The target is 11949_t:CDS:1 from Ambispora.

Target sequence: MRDWYWIVSETGYVLDVAGFGTAPGTPVTLYTLNNQLRPFNQLWRLDGKYIVSKQTGFVLTLKGCPINGSTFVIRPKNPSDKGQIWTYDPNNYTLTSALPFYVATVLNTTINIISNPNALGLKHLENPVHKSQKWIFVKCSGFIEEVNETEFVDRSKI

Starting nanobody, numbered sequentially along its chain: EVQLVESGGGVVQPGGSLRLSCAASGFTFSYAYMYWYRQAAGIERELIASINGDGHADYVDSVKGRFTISRDNSENTMYLQMNSLRAEDTGLYYCAAFVYEGFDPFSDSYDYWGQGTLVTVSS

This is the structural model for those sequences.
């Protein structure tokens, strides 16, 4: 699938690579959707079980060991890292990685959600599934430019 | 049919205030990302403010502290309160919406535009 998506919480926030950062380990945070510039740091592609950032070609990754409250970063693809393997359940709208029954969640533990890496993390699946744990993929339309994957990778080699 | 209808434009003196409204219909307003743009004569249309479904607002630097975007999801209406108006704020003000198909796992997106409302700031 070659389409680019915003990954949108039912709470109205999107997954955002903080500060347009390009280094491995750059946090993934929450921000409002910005369609004026089609910002590459908010666009993602599904490539097998990887979720690939348009900005760098790096993949959505659990920071550190998979535990309750694990936050997200981008890192180069590493087939040995189970925290880079994501499952989307379209019936419940949930994103799960290496920690079963824990899902990507907009956390209500902070006053400031925007650009705060601690406002996004793994939390135990609620019953019924809470809107803060539900995600959809909104297709970026009107984007004509085909992006060369090697060009995005090369941005990080220097 | 999607409609965005701006109102509240007019002539005002420098330092004055105006309140713009954008009435929306034809889509689920609470899922829409809403925007105000303005266009001065001979210049490309520029984004000035945005607001998401949860009410989080962003502004360009030239209007920060003077303009306030807000929305009322129960009335499907967005507002722009413009204070401390300057001559350079003169222009055609557009309401815009970025909308996606309900809360489906993989949704298409759409851009909609209003016709604009004229704001003139003159002494």
């Amino acid at each position: 699938m070659r389409d680019w998506y915003w990954i949108v919480s039912e709470t109205g926030y999107v997954l955002d690579v903080a500060g347009f950062g390009t280094a491995p380990g750059t946090p993934v945070t929450l921000y409002t959707l910005n369609n004026q510039l089609r910002p590459f740091n908010q666009l993602w592609r599904l490539d097998g079980k990887y979720i690939v950032s348009k900005q760098t070609g790096f993949v959505l990754t659990l920071k550190g060991c998979p535990i309750n409250g694990s936050t997200f970063v981008i890192r180069p693809k590493n087939p040995s890292d189970k925290g880079q393997i994501w499952t989307y359940d379209p019936n419940n709208y949930t994103l799960t990685s290496a920690l079963p029954f824990y899902v990507a969640t907009v956390l209500n533990t902070t006053i400031n959600i925007i650009s705060n890496p601690n406002a996004l993390g793994l939390k135990h699946l609620e019953n019924p599934v809470h809107k803060s744990q539900k995600w959809i993929f909104v297709k970026c339309s009107g984007f004509i430019e085909e992006v060369n994957e090697t060009e995005f990778v090369d941005r990080s080699k220097i | 049919e999607v409609q965005l209808v701006e109102s509240g434009g007019g002539v005002v003196q420098p330092g004055g205030s105006l309140r713009l409204s954008c009435a929306a219909s034809g889509f689920t307003f609470s899922y829409a990302y809403m925007y105000w743009y303005r266009q001065a004569a001979g210049i490309e249309r520029e984004l000035i403010a945005s607001i998401n479904g949860d009410g989080h607002a962003d502004y360009v630097d030239s209007v920060k502290g003077r303009f306030t975007i807000s929305r009322d999801n129960s009335e499907n209406t967005m507002y722009l309160q413009m204070n401390s108006l300057r001559a350079e704020d003169t222009g055609l003000y557009y309401c815009a919406a970025f909308v996606y198909e309900g809360f489906d796992p993989f949704s298409d997106s759409y851009d909609y535009w209003g016709q604009g409302t004229l704001v003139t700031v003159s002494s």

All structures and binding outcomes here are computed predictions, with no affinity measurements behind them.

## Mutant 1: D54K + D108Q

The binder's D54, in CDR2, grazes target T11 and Y13, and its D108, in CDR3, grazes target K139. Assume D54K + D108Q is introduced. Is binding predicted to drop?

Result: No, it is predicted to stay level, so the starting nanobody remains the working design. The lysine rests against target T11 but nears the like-charged K131, effects that may cancel. The glutamine still only brushes target K139.

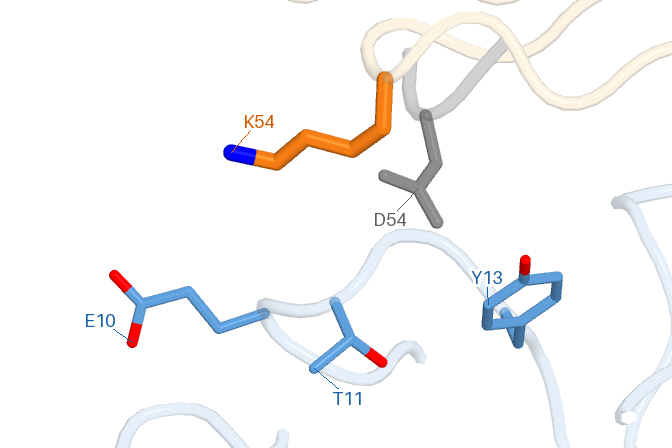
D54K beside target E10, T11 and Y13, with the old side chain gray, the new one orange and target residues blue. In every panel, a dashed line is a polar contact in that particular model; the description keeps to bonds found in a majority of the models.

## Mutant 2: S107A + S109D

In CDR3, S107 pairs backbone to backbone with target F137 and K139, while S109 hydrogen-bonds to target S141 and the K139 backbone. Does S107A + S109D weaken predicted binding?

Result: Yes, severely, and we discard it. No reliable pose emerges, leaving no new contacts to inspect. One possibility is that aspartate cannot replace the serine hydroxyl as a hydrogen-bond donor to the target backbone.

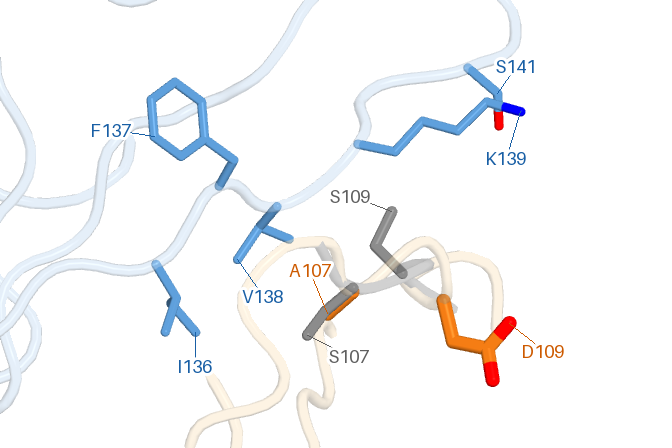
S107A + S109D with target I136, F137, V138, K139 and S141.

## Mutant 3: Y33V + Y35N

In CDR1, Y33 hydrogen-bonds to the target's G12 backbone and lies against its L33, while binder Y35 leans on target N35. What is the expected outcome of Y33V + Y35N?

Result: Probably unchanged binding, so the working design stands. The pose shifts, with the valine just reaching target L33 and the asparagine skimming target N35 and Q36. The contacts do not explain why these losses cost so little.

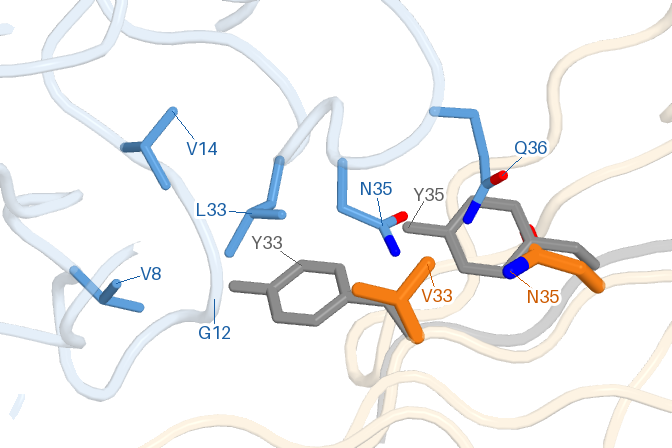
Y33V + Y35N near target G12, L33, N35 and Q36.

## Mutant 4: F98L + S109D

CDR3's F98 nestles against target W6, L33, N35 and V138, and binder S109 bonds to target K139 and S141. Would you keep F98L + S109D or drop it?

Result: Drop it; predicted binding suffers badly. Again the binder cannot be placed reliably. Both mutants containing S109D behave this way, which casts suspicion on the aspartate, although neither tests it alone.

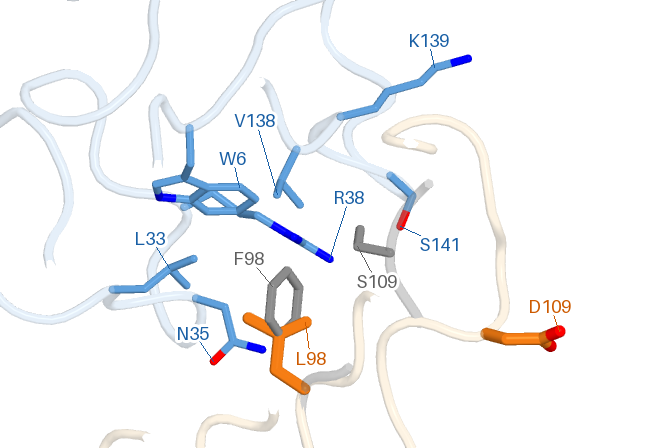
F98L + S109D laid onto the earlier design's pose, with target W6, L33, N35, V138, K139 and S141.

## Mutant 5: D104R + D111N

Within CDR3, D104 brushes target I136 and D111 hydrogen-bonds to target N35. Does D104R + D111N do anything to predicted binding at all?

Result: Yes, it strengthens it in the model, and both mutations enter the working design. The arginine only skims target Y93 and I136, and the asparagine retains the bond to target N35. With contacts so similar, removing negative charge here may be what helps, though we cannot say which mutation matters.

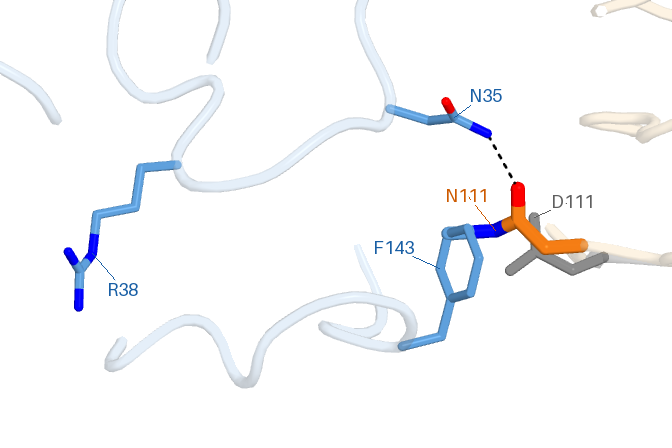
D111N with target N35, R38 and F143.

## Mutant 6: N52T + P105F

CDR2's N52 lightly touches target G12 and Y13. CDR3's P105 sits against target Y88, P90 and Y93 and pairs with the F137 backbone. Is N52T + P105F expected to bind worse?

Result: Yes, it is predicted to bind far worse, and we leave it behind. No dependable pose is found. Perhaps phenylalanine overfills the proline's niche or relaxes the loop's shape, but the threonine may also contribute.

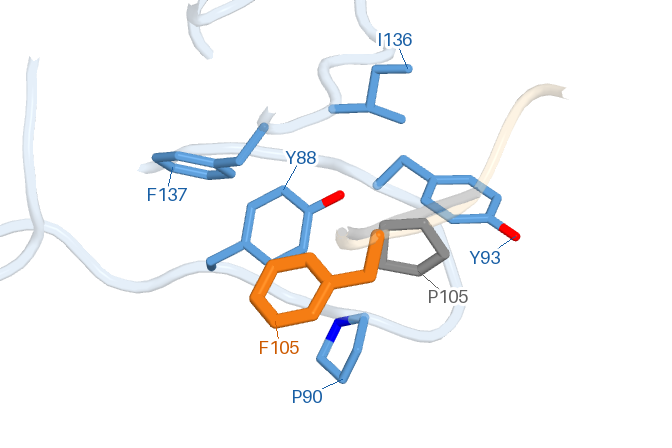
P105F among target Y88, P90, Y93, I136 and F137.

## Mutant 7: F98L + N111L

Binder F98 contacts target W6, L33, N35 and V138, and binder N111 hydrogen-bonds to that same N35. Suppose we introduce F98L + N111L. Is binding predicted to drop?

Result: Yes, it is predicted to drop, and the working design stays. Binder L98 reaches only target W6 and L33. Binder L111 touches target N35, but its side chain cannot hydrogen-bond. That loss plausibly hurts, despite a new bond from framework Y37 to the target's N35 backbone.

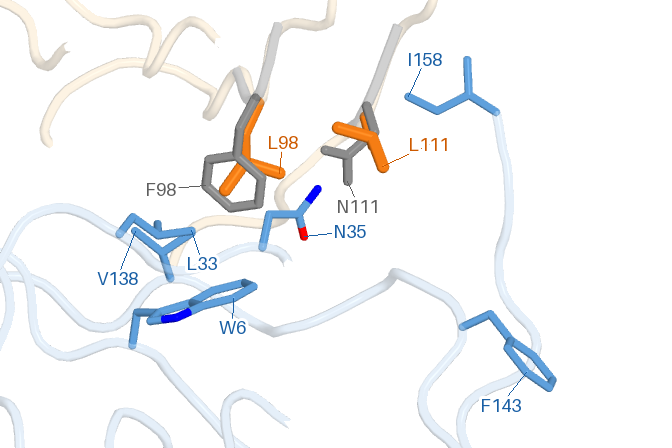
F98L + N111L beside target W6, L33, N35 and V138.

## Mutant 8: Y100R + N111D

CDR3's Y100 covers target I136 and V138, while binder N111 bonds to target N35. Does Y100R + N111D weaken modelled binding?

Result: Yes, it does, so neither mutation is adopted. The arginine retains both hydrophobic neighbours, but the aspartate hardly reaches target N35. Either the lost bond or a charge on a nonpolar patch could be responsible.

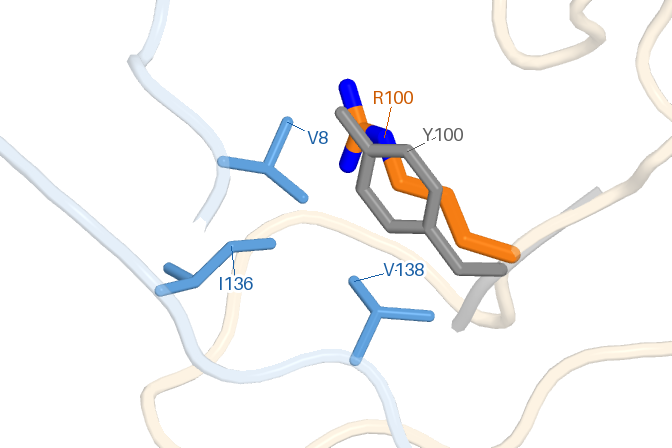
Y100R with target V8, I136 and V138.

## Mutant 9: H56F + R104W

In the working design, CDR2's H56 rests on target Y13, and CDR3's R104 grazes target Y93 and I136. What outcome do you expect from H56F + R104W?

Result: Probably no change in predicted binding, and we keep the working design. The phenylalanine trades target Y13 for T32 and I114. The tryptophan makes the same glancing contacts as arginine, suggesting that position 104 needs no positive charge.

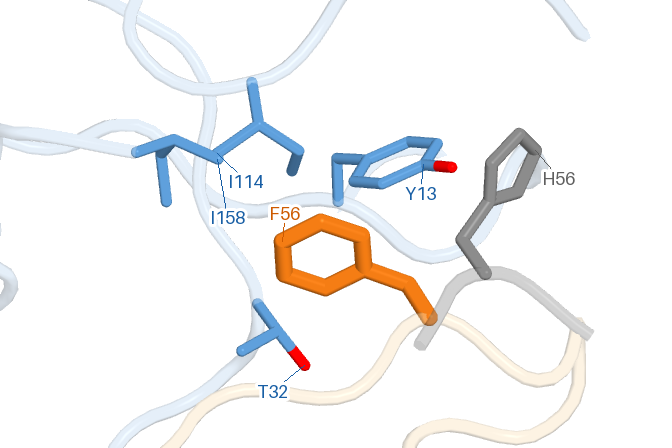
H56F near target Y13, T32 and I114.

## Mutant 10: Y100F + S107A

Binder Y100 lies over target I136 and V138, and binder S107 pairs with the backbone of target F137 and K139. Would you keep Y100F + S107A or drop it?

Result: Either way; predicted binding hardly shifts, and the working design stays. All those contacts survive, so both hydroxyls appear dispensable. Tolerance of S107A also points more firmly to S109D as the trouble in mutant 2.

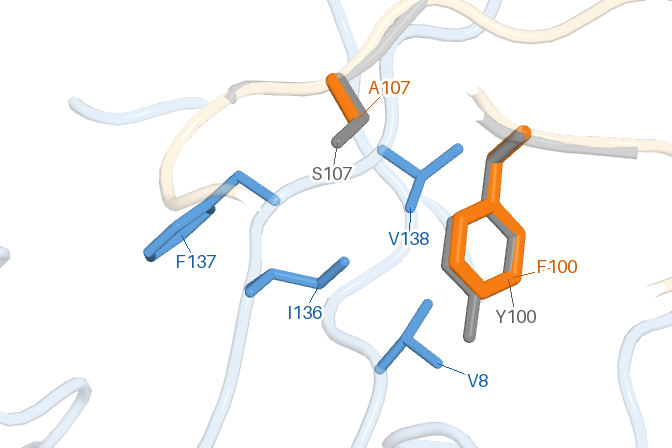
Y100F + S107A alongside target V8, I136, F137 and V138.

## Mutant 11: Y35T + S107M

Binder Y35 now hydrogen-bonds to the backbone of target L33, while binder S107 holds target F137 and K139 through its backbone. Does Y35T + S107M affect binding at all?

Result: Not really; it is predicted to be neutral and is not carried forward. The pose moves and the threonine has no lasting contact. The methionine preserves the pairing and adds contact with target V138. Position 107 probably tolerates substitution because its main chain does the work.

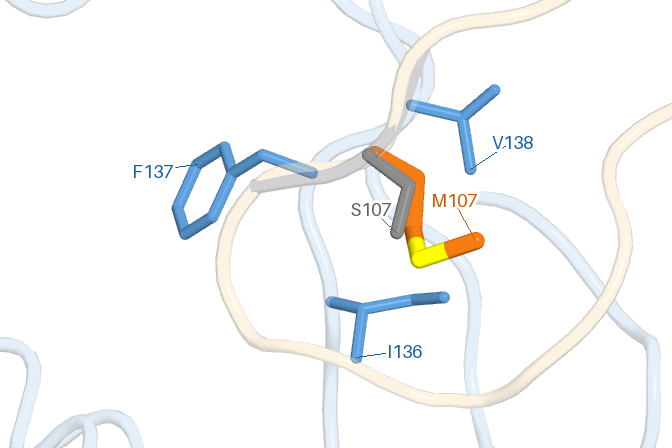
S107M with target I136, F137 and V138.

## Mutant 12: Y33L + F98I

Binder Y33 engages target G12 and L33, and binder F98 spans target W6, L33, N35 and V138. Is Y33L + F98I going to bind worse?

Result: Yes, it is predicted to bind worse, and we set it aside. The leucine keeps only target L33, the isoleucine keeps only target N35, and binder N111 loses its bond to that asparagine. Isoleucine branches close to the backbone, which may keep it from reaching target W6.

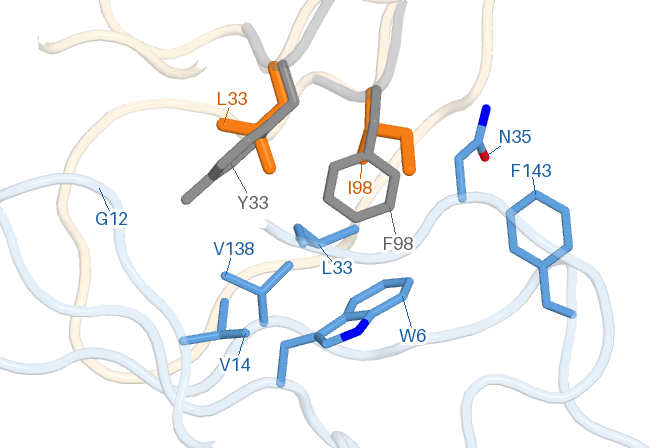
Y33L + F98I near target W6, G12, L33, N35 and V138.

## Mutant 13: Y33W + Y35L

The CDR1 tyrosines Y33 and Y35 bond to the target backbone at G12 and L33 respectively, and the first also leans on target L33. Assume Y33W + Y35L is introduced. Is binding predicted to drop?

Result: Yes, it is predicted to fall, so the working design stands. The tryptophan meets target L33 and N35, the leucine finds no stable partner, and binder F98 loses target V138. Since earlier mutants tolerate replacing Y35, tryptophan's bulk is a plausible cause.

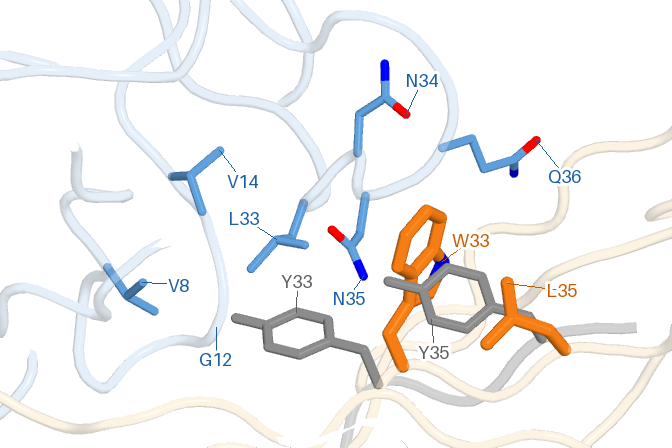
Y33W + Y35L beside target V8, G12, L33 and N35.

## Mutant 14: Y33F + F98L

Once more, binder Y33 bonds to target G12 and touches target L33, while binder F98 meets target W6, L33, N35 and V138. Does Y33F + F98L weaken binding?

Result: No, it greatly strengthens predicted binding, and both mutations join the working design. Binder F33 gives up the hydrogen bond and fits against target V8, G12 and L33. Binder L98 holds target W6, L33 and N35, and binder N52 settles onto target G12.

A ring without a hydroxyl may suit this largely nonpolar patch better. F98L also appears in two losing mutants, so its partner seems to matter, and the credit belongs to the pair.

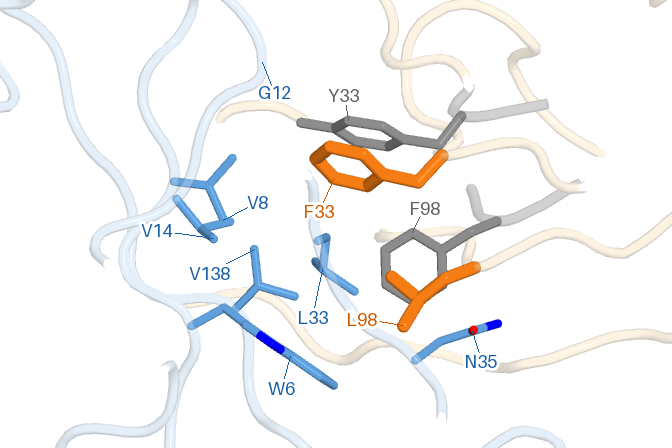
Y33F + F98L with target W6, V8, G12, L33, N35 and V138.

## Mutant 15: S109T + N111Q

Binder S109 bonds to the target's K139 backbone. Binder N111 now bonds to target N35 and the G142 backbone and touches target I144. What is the expected outcome of S109T + N111Q?

Result: Probably much diminished binding, so we discard it. The threonine keeps its bond and adds target V138, but the glutamine retains only target N35. The pose shifts: binder H56 gains a bond to target Y13, while binder Y37 and W113 lose target I144, and binder F106 loses target Y88. One extra carbon at each position may be enough to unseat a close fit.

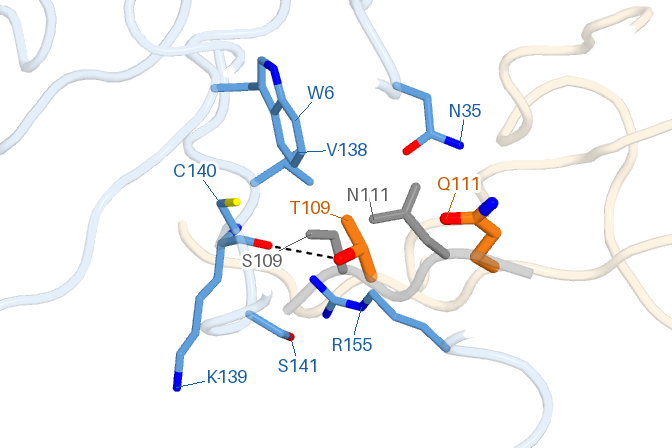
S109T + N111Q near target N35, V138, K139 and S141.

## What the target favors

The best design is mutant 14, which carries Y33F + F98L + D104R + D111N and is predicted to bind far better than the starting nanobody, with a confidently modelled interface.

Final sequence: EVQLVESGGGVVQPGGSLRLSCAASGFTFSYAFMYWYRQAAGIERELIASINGDGHADYVDSVKGRFTISRDNSENTMYLQMNSLRAEDTGLYYCAALVYEGFRPFSDSYNYWGQGTLVTVSS

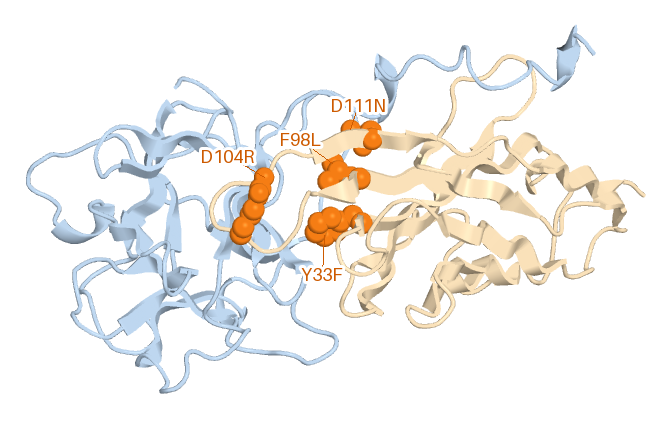
The final complex, with the target pale blue, the binder pale orange and side chains that differ from the start as orange spheres.

The predictions favor a CDR3 that runs along target F137 to K139, hydrogen-bonded through the backbone of binder positions 105 and 107 and a small serine at 109. Around it, binder F103 contacts target Y93, W135 and I136, P105 fits against target Y88 and P90, and F106 meets target Y5, L46 and F137. Framework Y37 and W113 add contact with target I144, although neither they nor these two phenylalanines are varied.

Near target W6, V8 and L33, the favored binder pair is phenylalanine at 33 and leucine at 98. Binder position 111 appears best served by a neutral asparagine bonding to target N35, and position 100 by an aromatic ring. Binder positions 35, 54, 56, 104, 107 and 108 accept some change.

Because mutations come in pairs, individual blame remains an inference. Still, the predictions argue against charge or extra bulk at binder positions 109 and 111, replacing the proline at 105, arginine at 100, isoleucine at 98 and tryptophan at 33.